The starting design is a 79-residue minibinder that lays two helices against a largely helical target, the beta-glucoside-specific EIIA component of a Lactiplantibacillus PTS system. The structures and binding outcomes here all come from computation, and none is measured.

Target: MTLANNTETQDIAMTLIAYSGEGRTLAFNALDAMHRDAFSESKMLLKKSSEALGKAHDVQTQLLVAEANGQQVSIDILLIHAQDHFMTSLLANELIAEMLKMSQKFERMVDL

Starting design: SSSDDAREAFRQAIRDFVKWLDDKTDEIIDILEDAVNGGDGPGSYADVVREINKIRSDMKEELPKKAFKIFVEMAKAAA

On the binder's first helix, F17, L21 and L32 rest against target L95, L91 and I80, respectively. The second helix runs from Y45, near target E67, to F71 and M74, near target F106. Every mutation is in the binder, and each trial is made from and compared with the running best, initially this design.

Trial 1. Binder V36 rests on target I80. Binder Y45 lies against target Q60, L63, L64, V73 and L79, and hydrogen-bonds to Q83 and, through its backbone, E67. What do V36M and Y45H do together?

Result: The pair is predicted to destabilize the complex, and no reliable pose emerges. Histidine may fill the tyrosine's largely nonpolar site poorly, though V36M could also contribute.

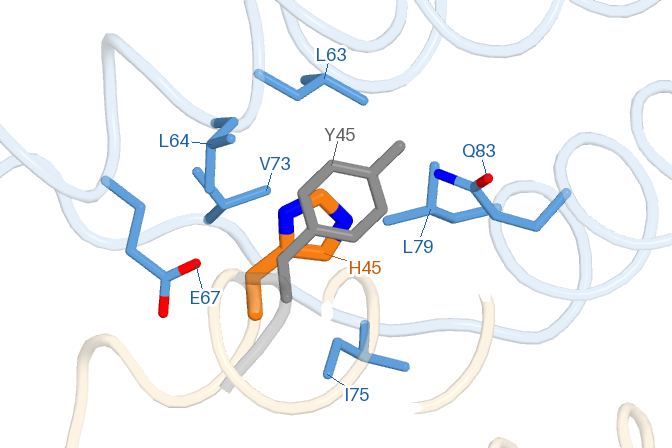
Y45H near target L63, L64, E67 and Q83, with the old side chain gray, the new one orange and target residues blue. Here and below, any dashes link polar atoms that lie close in one sampled model; some don't hold up in repeat predictions, and the text doesn't count them.

Trial 2. Binder V48 grazes target I75, while binder L63 meets target E94, L95 and E98. How does V48M with L63H fare?

Result: These mutations are predicted to destabilize the complex, leaving its arrangement uncertain. A polar ring may suit target L95 less well than leucine, but the two effects cannot be separated.

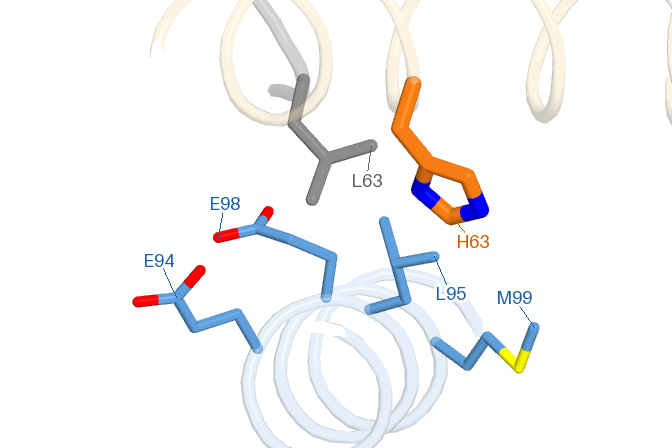
L63H beside target E94, L95, E98 and M99.

Trial 3. Binder Y45 sits among target L63, L64, V73 and L79, and binder P64 touches target E98. What follows from Y45N and P64K?

Result: Again the prediction is a destabilized complex with no dependable pose. Both replacements for Y45 shrink its ring or remove it, which suggests that its bulk matters, although neither is tested alone.

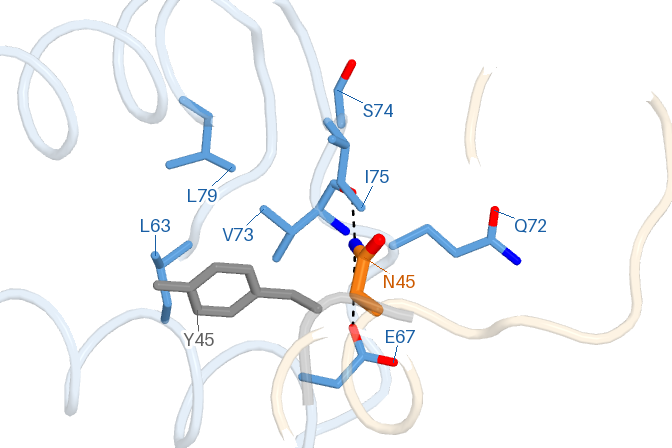
Y45N with target L63, E67, V73, I75 and L79.

Trial 4. Binder A78, in the tail, has no lasting contact with the target. What does A78L change?

Result: Predicted stability stays about the same. The leucine only brushes target F106, probably too lightly to matter, and binder V36 picks up target I77.

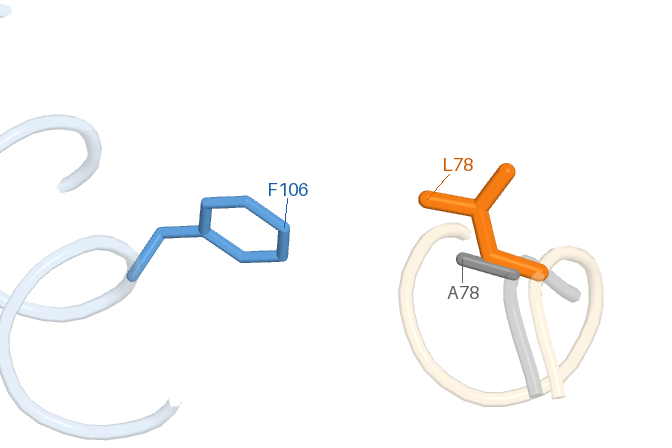
A78L and target F106.

Trial 5. Binder V49, on the second helix, nestles against target Q60 and L64. What is the effect of V49F?

Result: This mutation is predicted to destabilize the complex, and the binder finds no convincing placement. A site that fits valine probably lacks room for an aromatic ring.

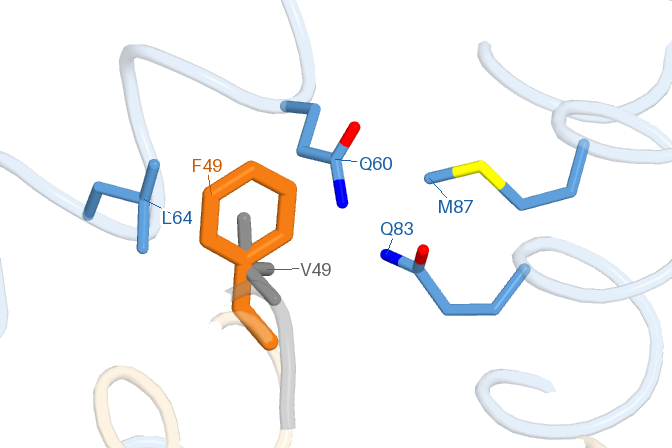
V49F among target Q60, L64, Q83 and M87.

Trial 6. One turn farther along, binder I52 presses on target Q83 and M87. How does I52S compare?

Result: I52S is predicted to stabilize the complex and joins the running best. Serine keeps only the Q83 contact, and the binder shifts. Its R7 forms a salt bridge with target D37, and its R11 and I14 reach target H35 and M99, while its L63 leaves target E94 and E98. The smaller side chain may let the helices settle more favorably.

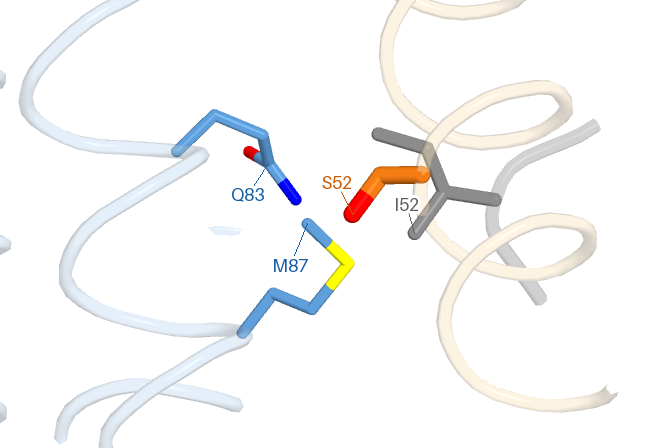
I52S next to target Q83 and M87.

Trial 7. Binder R7 now pairs with target D37, and binder L63 lightly touches target L91 and L95. What happens with R7K and L63F?

Result: Together they are predicted to destabilize the complex. Lysine drops the salt bridge, and phenylalanine lies on target L95, E98 and M99. The pose moves, and binder R11, I14 and F17 lose contacts. Either the lost charge pair or the bulkier ring could be responsible.

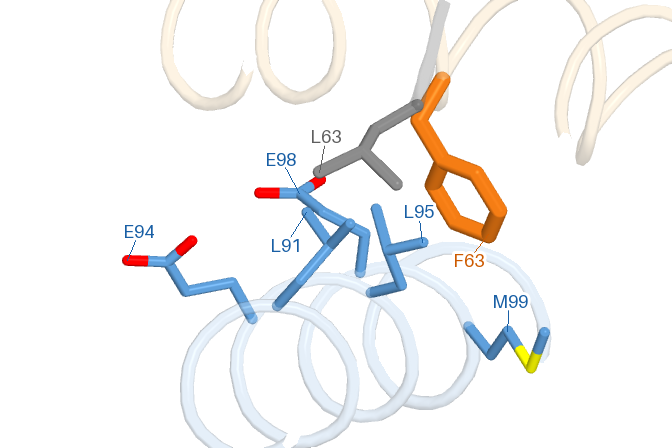
L63F with target L91, E94, L95, E98 and M99.

Trial 8. Binder E33, on the first helix, leans on target I80. What does E33Y do?

Result: The complex is predicted to be about as stable as before. Tyrosine covers target I77 as well as I80, while binder A75 loses target F106. Extra nonpolar coverage here seems to add little.

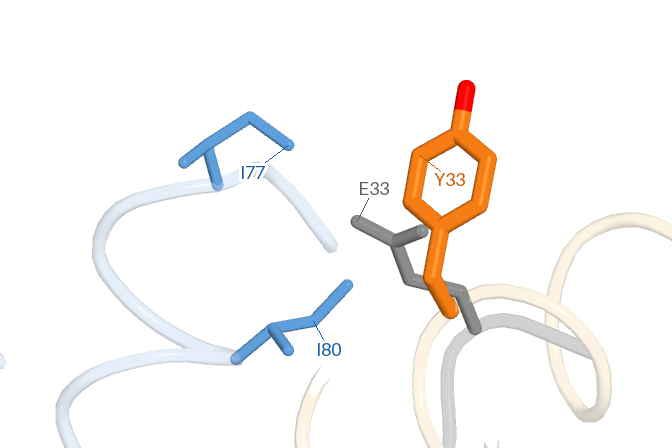
E33Y against target I77 and I80.

Trial 9. Binder F17 contacts target L95 and M99. How does F17W fare?

Result: No real change in stability is predicted. Tryptophan keeps the same partners, and binder L63 and F71 regain target E94 and K105, respectively. The site appears to have space for a larger ring without rewarding it.

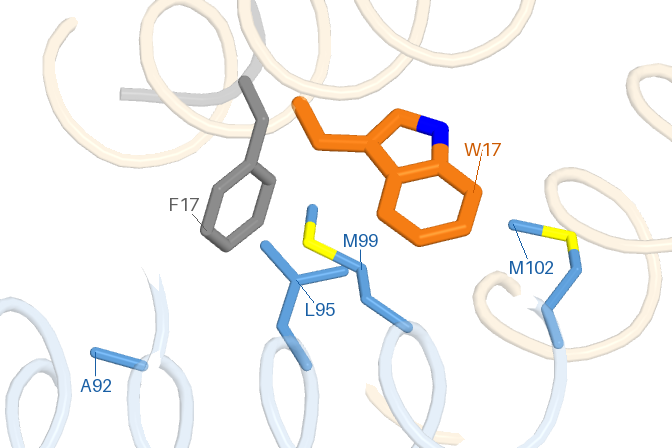
F17W near target A92, L95, M99 and M102.

Trial 10. Binder K66, on the second helix, makes no consistent target contact. What comes of reversing its charge with K66E?

Result: The reversal leaves predicted stability essentially unchanged. Glutamate touches target L95 and binder F71 reaches target S103, but binder L32 loses target D84. Neither charge finds a salt-bridge partner on the target, which may explain the indifference.

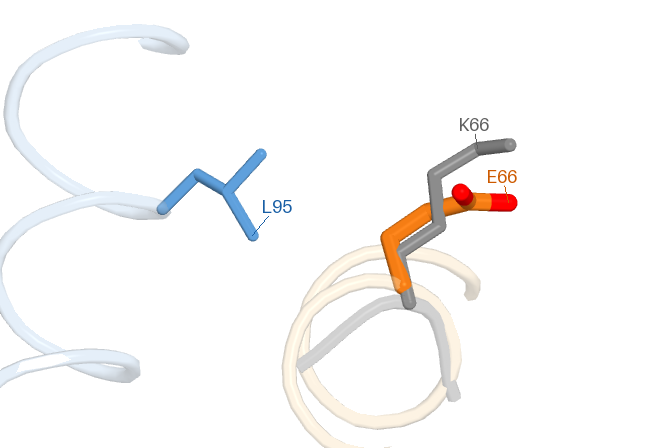
K66E beside target L95.

Trial 11. Binder L21, in the middle of the first helix, sits on target T88 and L91. What is the effect of L21F?

Result: L21F is predicted to destabilize the complex. The ring keeps L91 but loses T88, and binder R7, R11 and V18 part from target D37, H35 and F28, respectively. A rigid ring probably fits less snugly than leucine, disturbing contacts along the helix.

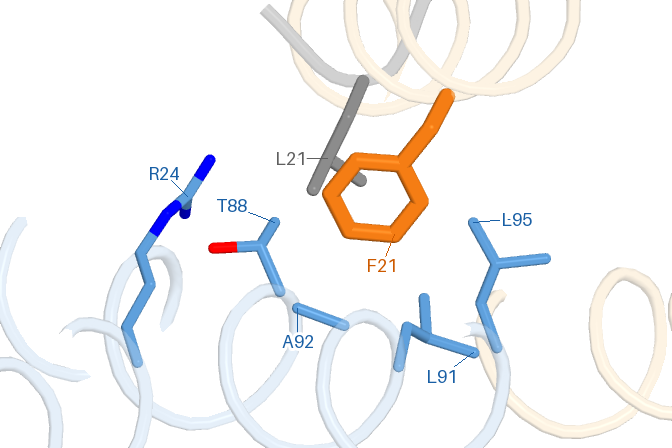
L21F among target R24, T88, L91, A92 and L95.

Trial 12. Binder F17 still rests on target L95 and M99. What does F17I do?

Result: Predicted stability holds roughly level, even though isoleucine makes no lasting target contact. Taken with F17W, this suggests that position 17 contributes little in this pose.

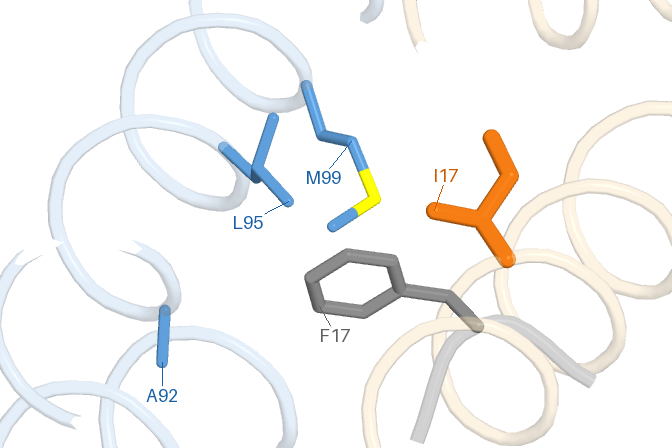
F17I with target A92, L95 and M99.

Trial 13. Binder S44, in the loop between the helices, skims target E67 and I75. Binder F71 lies on target M102, F106 and M109. How do S44T and F71L fare?

Result: The pair is predicted to stabilize the complex greatly, and both mutations are carried forward. Threonine rests against target E67, and leucine against target M99 and M102. Binder T25, L63 and I70 engage target D84, E94 and L95, respectively, while the contacts of binder R7, R11 and I14 gained in trial 6 disappear. Threonine may firm up the loop and leucine may nest better among methionines, but neither can be credited alone.

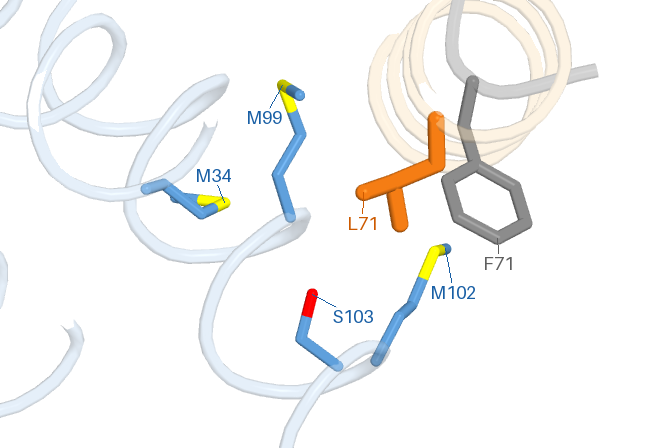
F71L near target M34, M99, M102 and S103, with the old binder laid onto the new pose.

Trial 14. Binder T25 touches target D84, and binder L63 meets target L91, E94 and L95. What follows from T25K and L63N?

Result: A large destabilization of the complex is predicted. Lysine only grazes D84, and asparagine only grazes L95. The binder shifts, forming salt bridges to target E107 and D37 but losing contacts at its own F17, L21 and A67. Lost nonpolar packing at position 63 or crowding at 25 could explain this.

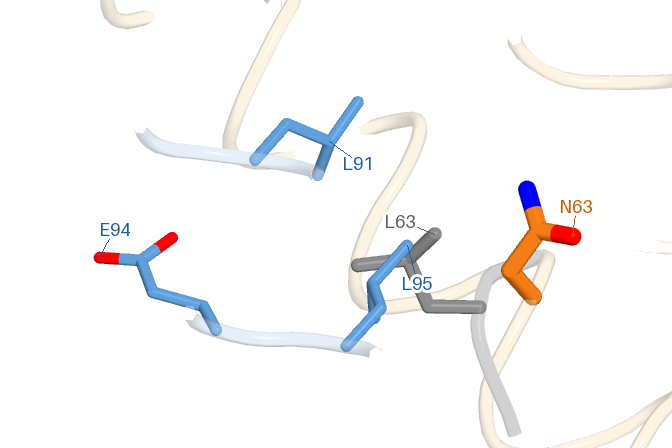
L63N beside target L91, E94 and L95.

Trial 15. Binder F17 now contacts target F28, A92 and L95, and binder V48 contacts target I75 and Q83. What do F17L and V48I do?

Result: They are predicted to destabilize the complex severely. Leucine moves to target M99, and isoleucine adds target I80. As the pose shifts, binder L21, T25 and L32 lose target T88, D84 and I80, respectively. Position 17 tolerated change earlier, so either it matters more in this design or added bulk at 48 displaces the binder.

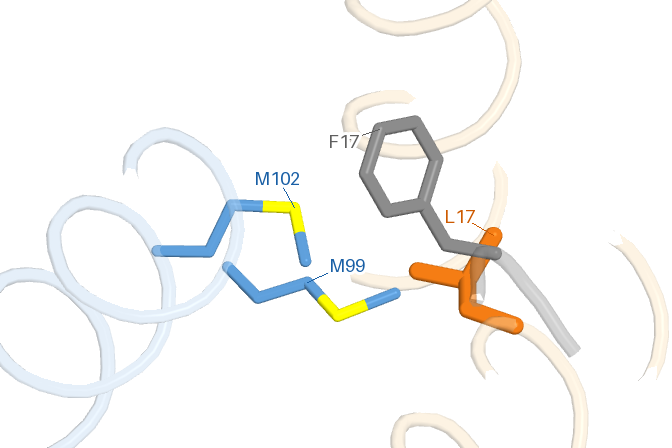
F17L near target M99 and M102, with the old binder laid onto the new pose.

Trial 16. Binder T25, on the first helix, lies against target D84. How does T25A compare?

Result: T25A is predicted to stabilize the complex and enters the running best. Alanine just brushes target D84 and T88, while binder I29 now reaches D84. Small and helix-favoring, alanine may let this stretch seat more comfortably.

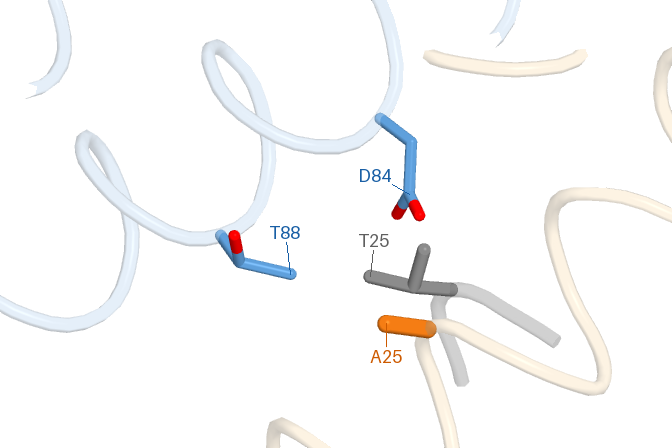
T25A with target D84 and T88.

Trial 17. Binder A25 lightly touches target D84 and T88, and binder L71 sits among target M99, M102, S103 and F106. What happens with A25S and L71Q?

Result: The combination is predicted to destabilize the complex, although serine hydrogen-bonds to D84 and glutamine to S103. Polar groups must shed water to form such bonds, and these probably do not repay that cost and the lost leucine packing. Each mutation's share is unknown.

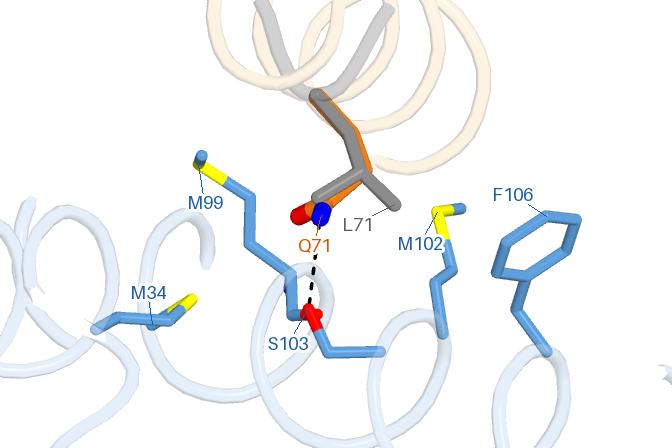
L71Q among target M34, M99, M102, S103 and F106.

Trial 18. Binder L63 contacts target E94 and L95. What does L63F do on its own?

Result: It is predicted to destabilize the complex sharply. The ring lies on target L95, E98 and M99, while binder F17, A67 and F68 lose target A92, E98 and M102, respectively. Its bulk probably displaces neighboring contacts, which may also have contributed in trial 7.

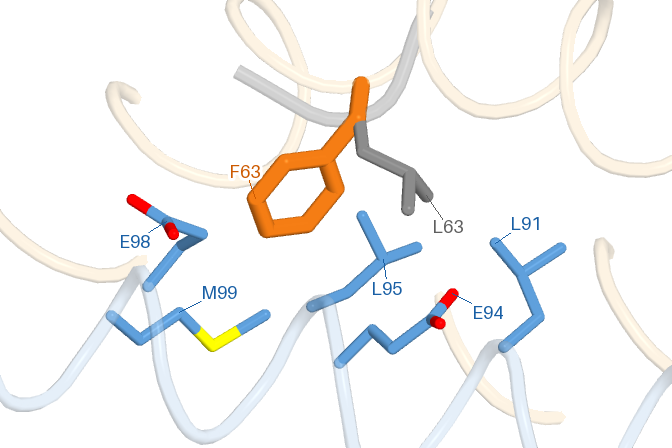
L63F against target L91, E94, L95, E98 and M99.

The best design overall comes from trial 16 and carries T25A, S44T, I52S and F71L. Its predicted complex is far more stable than that of the starting design.

Final design: SSSDDAREAFRQAIRDFVKWLDDKADEIIDILEDAVNGGDGPGTYADVVRESNKIRSDMKEELPKKAFKILVEMAKAAA

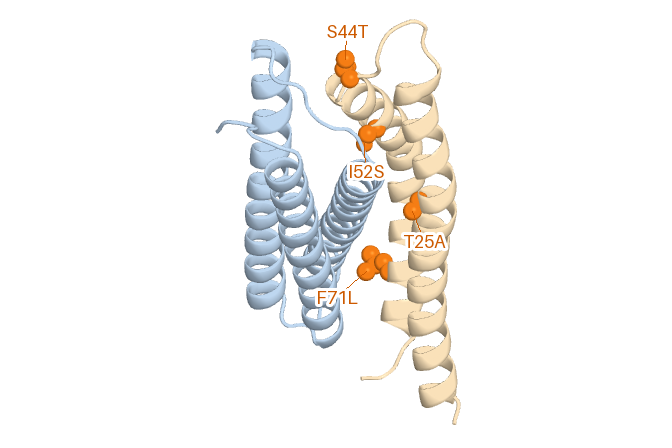
The whole final complex, with the target pale blue, the binder pale orange and side chains that differ from the start as orange spheres.

The predictions favor a binder that covers the target's long nonpolar surface with closely sized side chains. At one end, they keep binder Y45 against target L63, L64, V73 and L79, hydrogen-bonded to Q83 and E67, with a compact valine at binder position 49. In the middle, they favor leucines at binder 21 and 63, facing target L91 and L95, and small residues at 25 and 52. Binder R56 and K60 form salt bridges with target E94, though neither is varied. At the far end, binder L71 fits among target M99, M102 and F106, and its predicted benefit is seen only together with T44 in the loop.

The predictions disfavor phenylalanine at binder positions 21, 49 and 63. Smaller polar residues at 45 and polar ones at 63 or 71 also look unfavorable, though they appear only in paired mutations. The changes tried at 33, 66 and 78 make little predicted difference, and new contacts or hydrogen bonds alone do not assure a more stable modelled complex.